Designing a minibinder against antibiotic biosynthesis monooxygenase

Target, antibiotic biosynthesis monooxygenase: MAAFVQIIEYRTSKPDEVAALTEEFRKAREAAGDGEAPVRATTGQDRDDPGRFLSIVEFASYEAAMENSNRADTTEFAQKMMALCDGETKFHNLDVTQSMEYTR

Starting binder: SALEEIERYKDRAMEQIAAVAEGADRRALLGLVLFKTSNYASLLRVKGPEMDEEEKQRVVEKFRRILQAFVAEAIRKAAQ

Predicted complex (target, then binder):
Amino acid sequence: MAAFVQIIEYRTSKPDEVAALTEEFRKAREAAGDGEAPVRATTGQDRDDPGRFLSIVEFASYEAAMENSNRADTTEFAQKMMALCDGETKFHNLDVTQSMEYTR
Amino acid sequence: SALEEIERYKDRAMEQIAAVAEGADRRALLGLVLFKTSNYASLLRVKGPEMDEEEKQRVVEKFRRILQAFVAEAIRKAAQ
Repeated sequence: MAAFVQIIEYRTSKPDEVAALTEEFRKAREAAGDGEAPVRATTGQDRDDPGRFLSIVEFASYEAAMENSNRADTTEFAQKMMALCDGETKFHNLDVTQSMEYTR
Repeated sequence: SALEEIERYKDRAMEQIAAVAEGADRRALLGLVLFKTSNYASLLRVKGPEMDEEEKQRVVEKFRRILQAFVAEAIRKAAQ
């Protein structure tokens, strides 16, 4: 169960390149199978502002998120991703106060 | 306060990188500064009240060193 959520808000004119880079990173992390990783990651394009994207990254804890963010592979991924972005990236760090799953 | 130091180190690193880096390298390194700032500021806001001053200063020093590494990389790339 995720206890911490980081939302990464960014702009890009190259969303397909960002998506390919993200998928490459996810596959590499799963293959290595070591350390902390996100529980789930969802990326959406803003319908009212198509250049704007939010990546919603769920973690088991804030500590897990910090461990993930301090890894060399995460840092390399972040550097490559940010090179494809326009303007400033914004981060929202959320302690989960309610989480609901709708089954069936 | 520790949060004020975080902000000052962030501003300094952003300025130093912006002065020497260009294009994709500039965007990437500025983004990394903001990424680490968000992480360390969040840590201090949430856990800071439980920390003594020595713990807070260790966190701030680690943050400072990380930002110095990004500035150093900007300088190295600009010299290439």

All structures and effects on binding described here are computed predictions, and none has been measured in an experiment.

The first candidate makes the mutations A28V+F35V in the binder's second helix. In the starting design, which serves as the baseline, A28 sits against the target's Q79 and A83, while the ring of F35 lies among the target's S69, A78 and F91. The predicted effect is strongly negative, and no reliable bound arrangement emerges. Valine adds bulk at position 28 and removes a broad aromatic surface at 35, so it may crowd one site while underfilling the other. With both changed together, their shares of the loss cannot be separated.

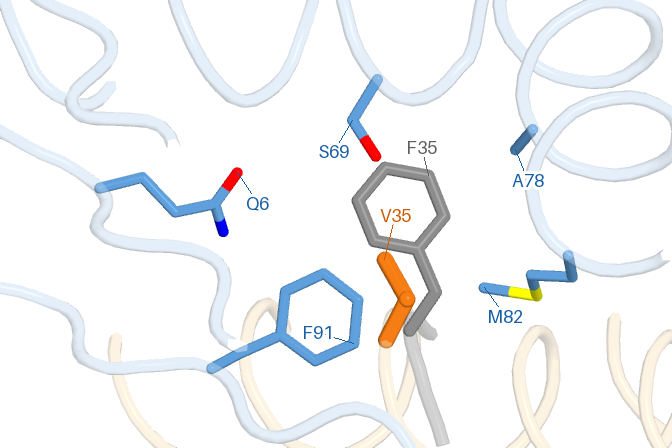
The binder's F35V mutation is shown near target residues S69, A78 and F91, with the old side chain in gray, the new one in orange and the target's residues in blue. The close-ups each come from a single predicted structure, whose polar contacts are dashed; only those that persist from model to model count as bonds in the text.

Next comes K36L+L43W. The binder's K36 donates a hydrogen bond to the backbone of the target's S69, and L43 rests against the target's Y62, with which it also shares a backbone hydrogen bond. Here the predicted effect is negative, and the binder's placement becomes uncertain. A leucine side chain cannot replace lysine's hydrogen bond, and tryptophan may be too large to settle beside Y62. Either could account for the result.

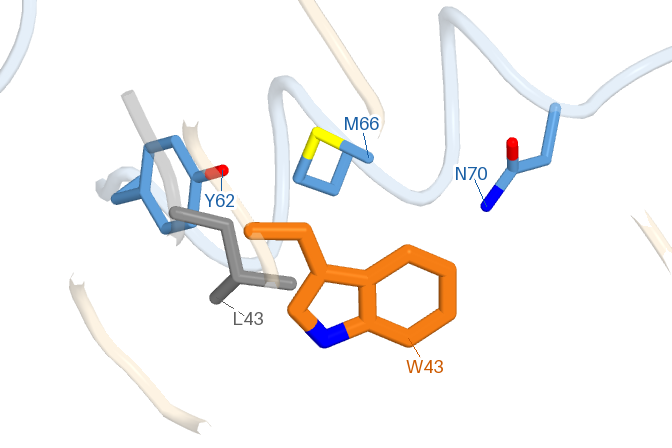
The binder's L43W mutation is shown with the target's Y62, M66 and N70.

In G31L+S42W, two small residues of the second helix grow. G31 only grazes the target's M82, and S42 lies against N93 on a target strand. The pair has a negative predicted effect, leaving no dependable model of the complex. One plausible reading is that small side chains let this face of the helix approach the target closely, so a light contact need not mean there is room to fill.

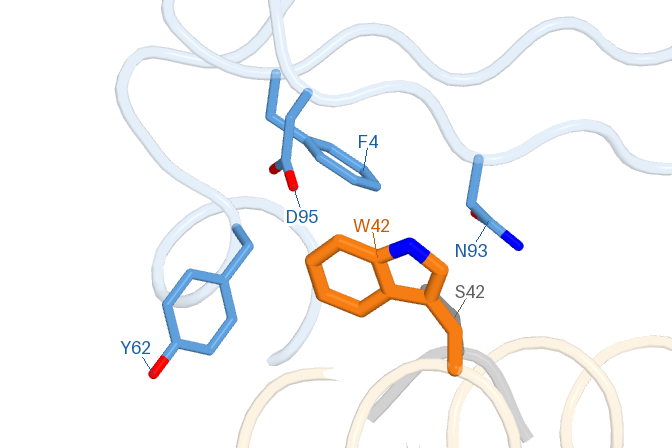
The binder's S42W mutation appears beside the target's F4, Y62, N93 and D95.

The candidate F35Y+L43Q changes the binder ring that meets the target's S69, A78 and F91, along with the leucine next to the target's Y62. The predicted effect is positive, and both mutations enter the baseline. Y35 keeps the neighbors of phenylalanine and also reaches the target's M82, while Q43 preserves the contacts with Y62. Tyrosine may fill the site a little more fully, although no hydrogen bond is seen for its hydroxyl. Glutamine could contribute too, by putting a polar group near the end of the interface.

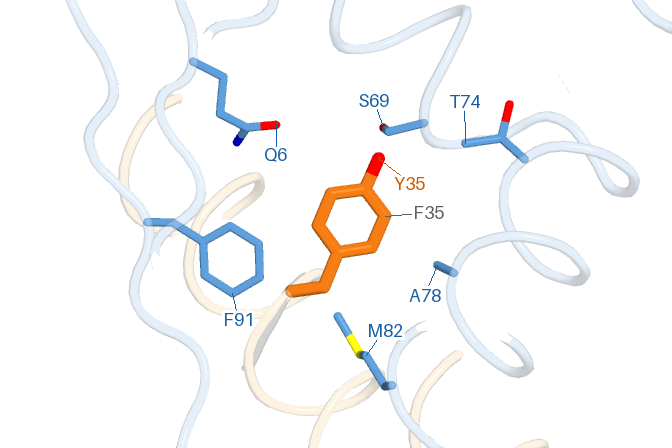
The binder's F35Y mutation is shown among the target's S69, A78, M82 and F91.

On this new baseline, A28S+V46A alters the binder alanine facing the target's Q79 and A83, plus a valine with no persistent target contact. The predicted effect comes out negative. S28 touches the same residues and adds the target's M82, while A46 stays clear of the interface. An added contact is not necessarily a favorable one: the serine hydroxyl takes up space and shows no hydrogen bond to the target that would repay its loss of surrounding water.

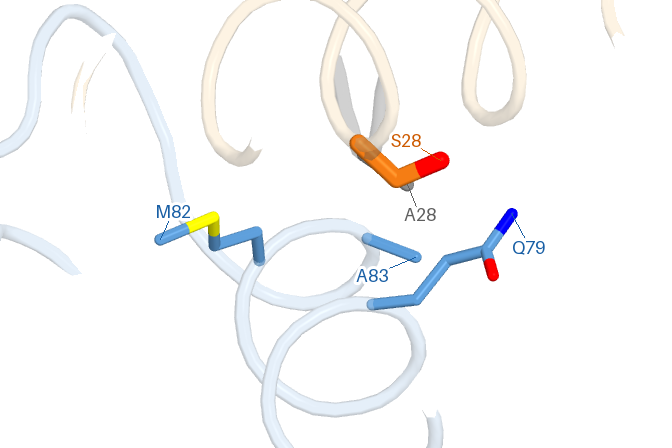
The binder's A28S mutation is shown against the target's Q79, M82 and A83.

E7Q+A28S replaces the same alanine beside the target's Q79 and A83, this time along with E7, which lies in the binder's first helix and makes no lasting contact with the target. Again the predicted effect is negative. S28 meets the target's Q79, M82 and A83 as before, and Q7 remains out of contact. Two losses with different partner mutations, both away from the interface, point to serine as the likely cause.

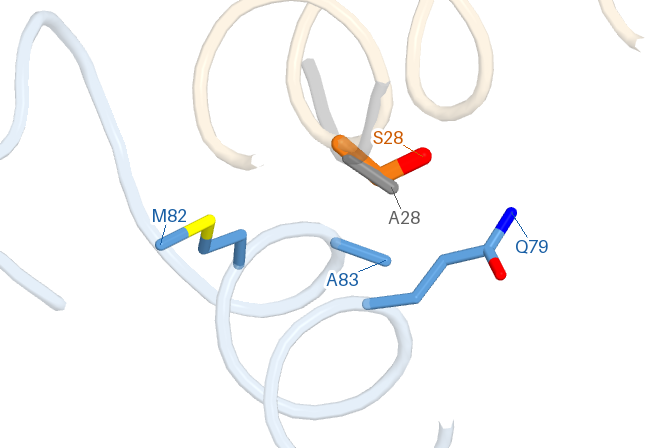
The target's Q79, M82 and A83 are drawn around the binder's A28S mutation.

With S38Q+K77R, the mutations fall on two binder helices. S38 lies against the target's F91 and hydrogen-bonds to its N93, while K77, in the third helix, just brushes the target's Q79. This candidate's predicted effect is negative. Both new residues keep those contacts, and the binder's K36 gains a hydrogen bond to the target's T75. However, the binder's N39 loses its bond to the target's Q6, and the binder's Y40 parts from the target's M66. The longer glutamine may keep its own partners by nudging the neighboring turn of helix out of place.

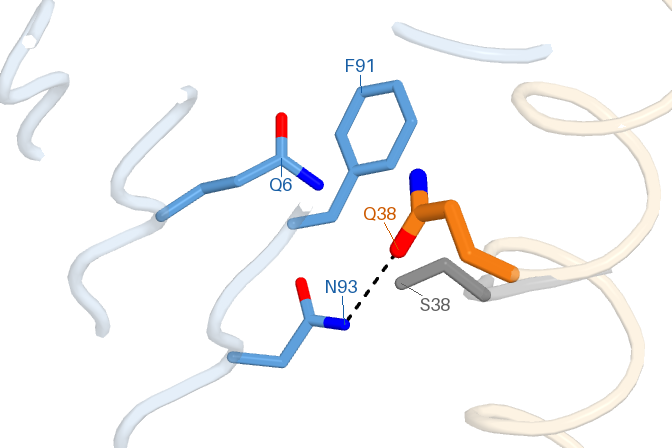
The binder's S38Q mutation is shown with the target's Q6, F91 and N93.

A28Y+L32Y puts aromatic rings on successive turns of the binder's second helix. Both original residues face one target helix, A28 at Q79 and A83, and L32 at T75, A78 and Q79. A large negative effect is predicted, and the binder cannot be placed with confidence. Closely packed helices leave little spare room, so the tyrosines probably hold the two surfaces apart.

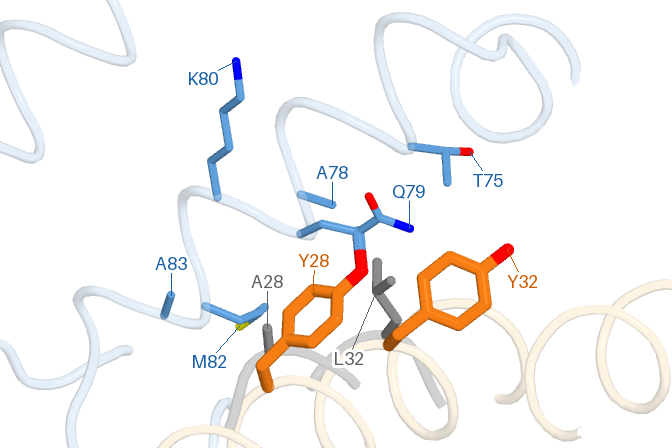
The binder's A28Y+L32Y mutations appear alongside the target's T75, A78, Q79, M82 and A83.

R27G+K36S shortens two long, basic binder residues. In the baseline, R27 hydrogen-bonds to the target backbone at A83 and C85, and K36 does so at S69. The predicted effect is sharply negative, with no trustworthy bound structure. Glycine has no side chain to offer and serine has much less reach than lysine, so the likely cost is the loss of these ties to the target's main chain.

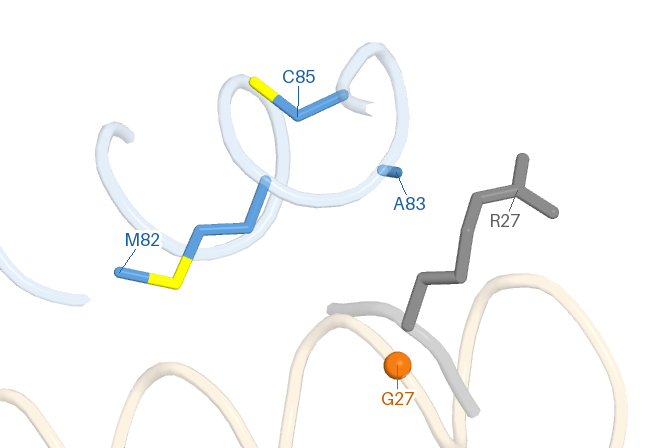
The binder's R27G mutation is shown near the target's M82, A83 and C85.

The candidate R27Y+A28L changes adjacent binder residues: the arginine bonded to the backbone of the target's A83 and C85, and the alanine against its Q79 and A83. Its predicted effect is also strongly negative. The complex is too uncertain for contacts to be read, but leucine now joins valine and tyrosine as a bulky residue at 28 that accompanies a large loss. Crowding there is a reasonable inference, perhaps compounded by the removal of arginine.

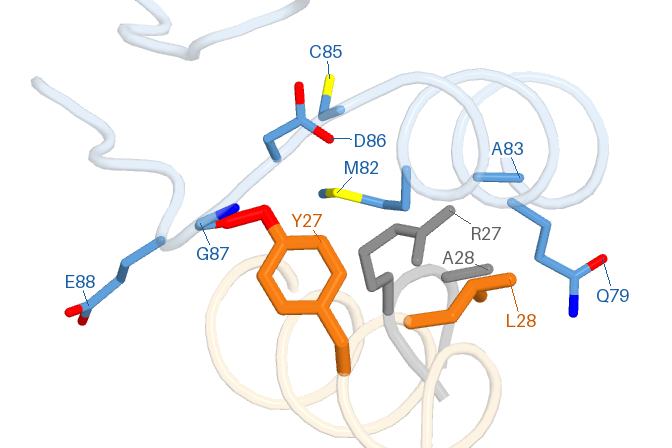
The binder's R27Y+A28L mutations are drawn with the target's Q79, A83, C85, G87 and E88.

In R27W+L32N, the same arginine, bonded to the target's A83 and C85, changes along with the leucine that covers the target's T75, A78 and Q79. The effect is predicted to be negative. W27 lies against the target's loop residues G87 and E88, without arginine's backbone bonds. N32 hydrogen-bonds to the target's Q79 and T75 backbone, and the binder's F70 comes against T75. These gains apparently fail to replace what is lost. A new hydrogen bond often yields little, because both partners must first give up bonds to water.

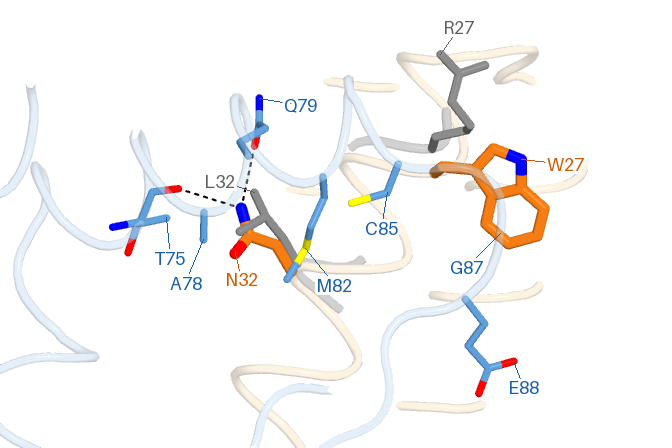
The binder's R27W+L32N mutations are shown with the target's T75, Q79, C85, G87 and E88.

A24F+Y35I pairs a mutation at the binder's A24, which only skims the target's A83, with one at Y35, which is nestled among the target's S69, A78, M82 and F91. The predicted effect is negative and large, and no convincing bound arrangement is found. Like valine earlier, isoleucine branches close to the backbone and probably cannot span the surface that a flat ring covers. Phenylalanine at 24 may add a clash of its own.

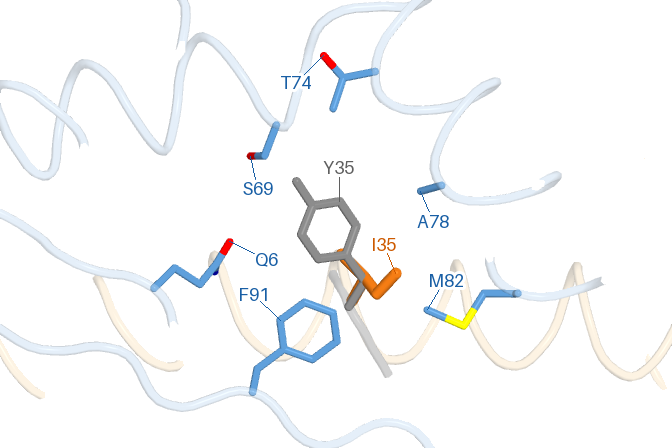
The binder's Y35I mutation appears among the target's S69, A78, M82 and F91.

R27M+Y35F replaces the arginine that bonds to the target's A83 and C85 and removes the hydroxyl from the tyrosine beside the target's S69, A78, M82 and F91. Relative to the baseline, the predicted effect is negative. M27 touches the target's G87 but lacks the backbone bonds, and F35 gives up the contact with M82. The result fits a preference for arginine at 27 and tyrosine at 35, though it isolates neither.

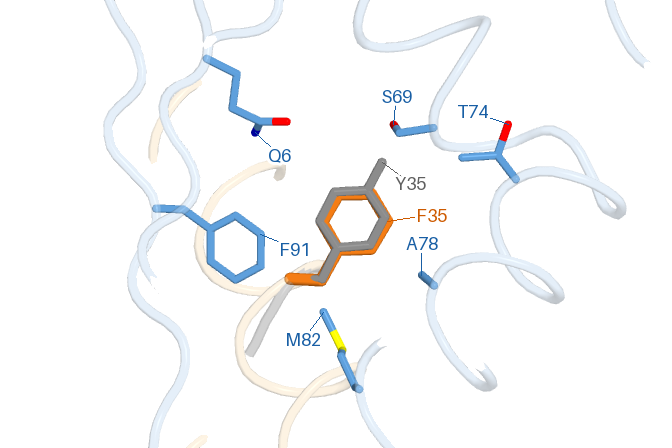
The binder's Y35F mutation is shown beside the target's S69, A78, M82 and F91.

The candidate L34Y+Y35R alters the binder's L34, which leans on the target's E88, and again the tyrosine among the target's S69, A78, M82 and F91. A strongly negative effect is predicted. Y34 still meets E88, and R35 keeps the tyrosine's neighbors while adding hydrogen bonds to S69. Elsewhere, the binder's K36 shifts from the target's S69 backbone to its N70, and the binder's L32 and Y40 lose the target's T75 and M66, respectively. Placing a charge in a largely nonpolar site is probably costly, and the surrounding packing seems to suffer as well.

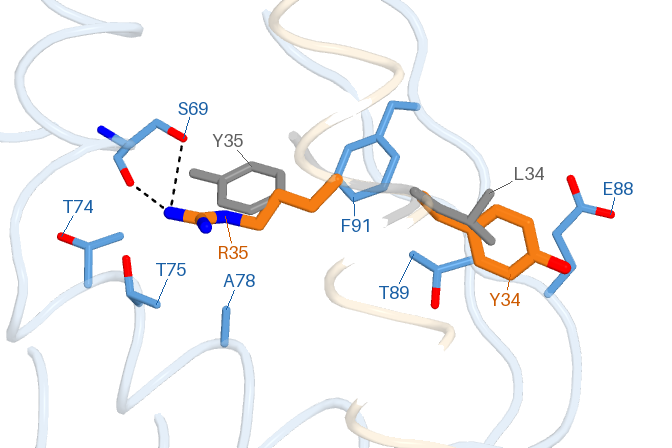
The binder's L34Y+Y35R mutations are drawn with the target's S69, A78, E88 and F91.

A28G+K62E removes the binder methyl group that faces the target's Q79 and A83, and reverses the charge of a third-helix residue that lightly touches the target's N70. The predicted effect is strongly positive, and both mutations join the baseline. G28 only grazes the target's Q79, M82 and A83, and E62 remains marginal. Meanwhile, the binder's R27 now rests against A83, and its K36 gains a hydrogen bond to N70. Glycine usually destabilizes a helix, but here it may allow a closer approach, which fits the losses seen with every larger replacement at 28. E62 could also help, perhaps through electrostatics, so the credit belongs to the pair.

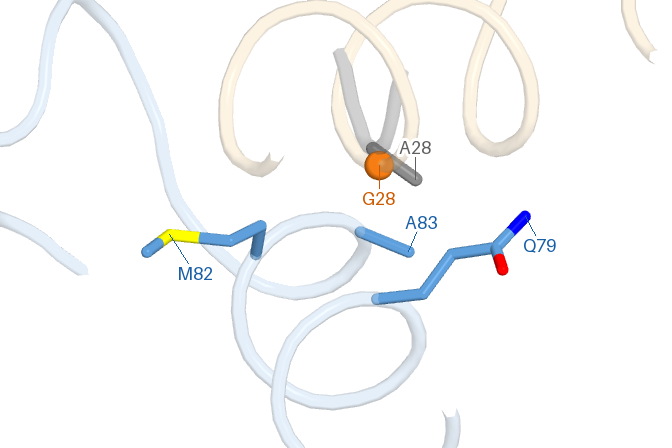
The binder's A28G mutation is shown facing the target's Q79, M82 and A83.

N39I+R65Q is built on that baseline. The binder's N39 hydrogen-bonds to the target's Q6 and S69, shares a backbone hydrogen bond with its Y62 and lies against its M66, whereas R65 has no regular target partner. The predicted effect is negative. I39 keeps the Y62 bond and packs against Y62 and M66, but cannot bond to Q6 or S69, and Q65 stays out of contact. Although the binder's K36 gains a bond to S69, the loss of asparagine's polar links is the likeliest explanation.

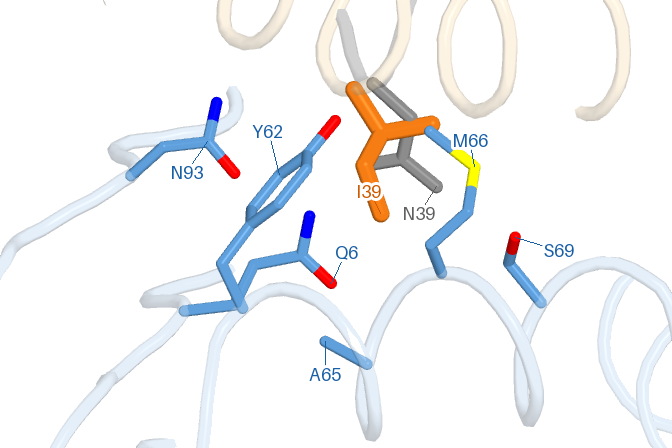
The binder's N39I mutation appears with the target's Q6, Y62, M66 and S69.

K36A+F70L changes the binder lysine that bonds to the target's N70 and S69 backbone, together with a third-helix phenylalanine in glancing contact with the target's T75. For this pair the predicted effect is negative. Neither new residue keeps a stable target contact, and the hydrogen bond between the binder's E73 and the target's Q79 disappears too. Losing the lysine's bonds probably matters, as with leucine and serine at 36, though a loosened third helix may share the blame.

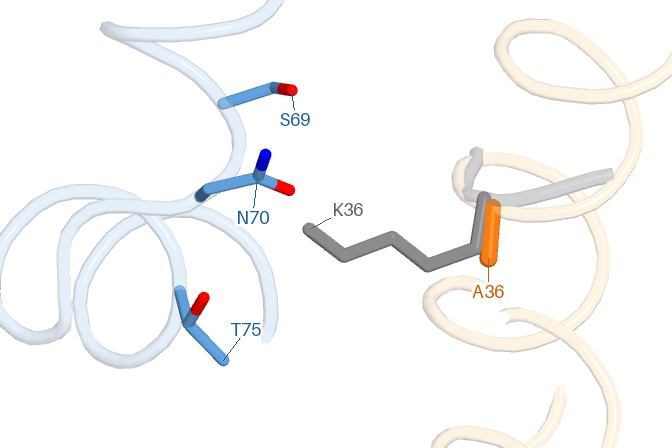
The binder's K36A mutation is shown near the target's S69, N70 and T75.

The best design overall carries A28G+F35Y+L43Q+K62E. Its predicted binding is far better than that of the starting design, and its interface is modeled with confidence.

Final binder: SALEEIERYKDRAMEQIAAVAEGADRRGLLGLVLYKTSNYASQLRVKGPEMDEEEKQRVVEEFRRILQAFVAEAIRKAAQ

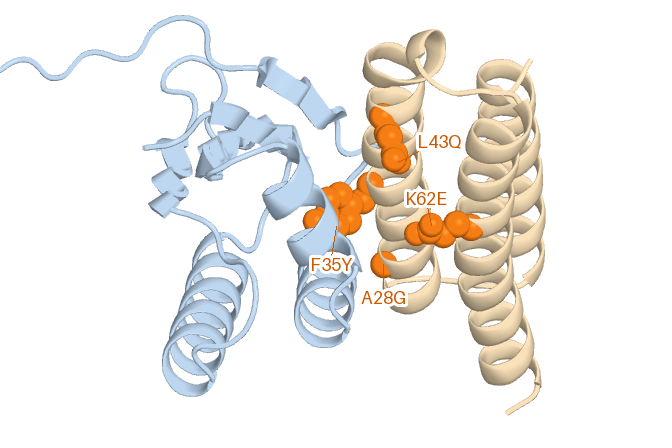
The whole final complex is shown with the target in pale blue, the binder in pale orange and the side chains that differ from the start as orange spheres.

Against this target, the predictions favor a binder whose second helix lies close to the surface, with a very small residue at 28 and an aromatic ring at 35. Glycine fares best opposite the target's Q79 and A83, and tyrosine fares best among its S69, A78 and F91. The tyrosine's extra contact with the target's M82 does not persist in the final model, so it is an uncertain explanation for that preference. Between these positions, the binder's L32 provides nonpolar packing against the target's T75, A78 and Q79.

Around that center, the predictions favor polar side chains of suitable reach: R27 for the target backbone at A83 and C85, K36 for the target's S69 and N70, a short S38 for its N93, and N39 for its Q6 and S69. The binder's L34, Y40, S42, Q43 and E73 complete the interface, meeting the target's E88, M66, N93, Y62 and Q79, respectively.

The predictions disfavor anything larger than alanine at binder position 28, a branched aliphatic or charged residue at 35, and the removal of the hydrogen-bonding groups at 27, 36 or 39. Added bulk at 31, 32, 38, 42 and 43 also accompanies losses. Because every mutation comes paired with another, the firmest of these preferences are those that recur across candidates, at positions 27, 28, 35 and 36.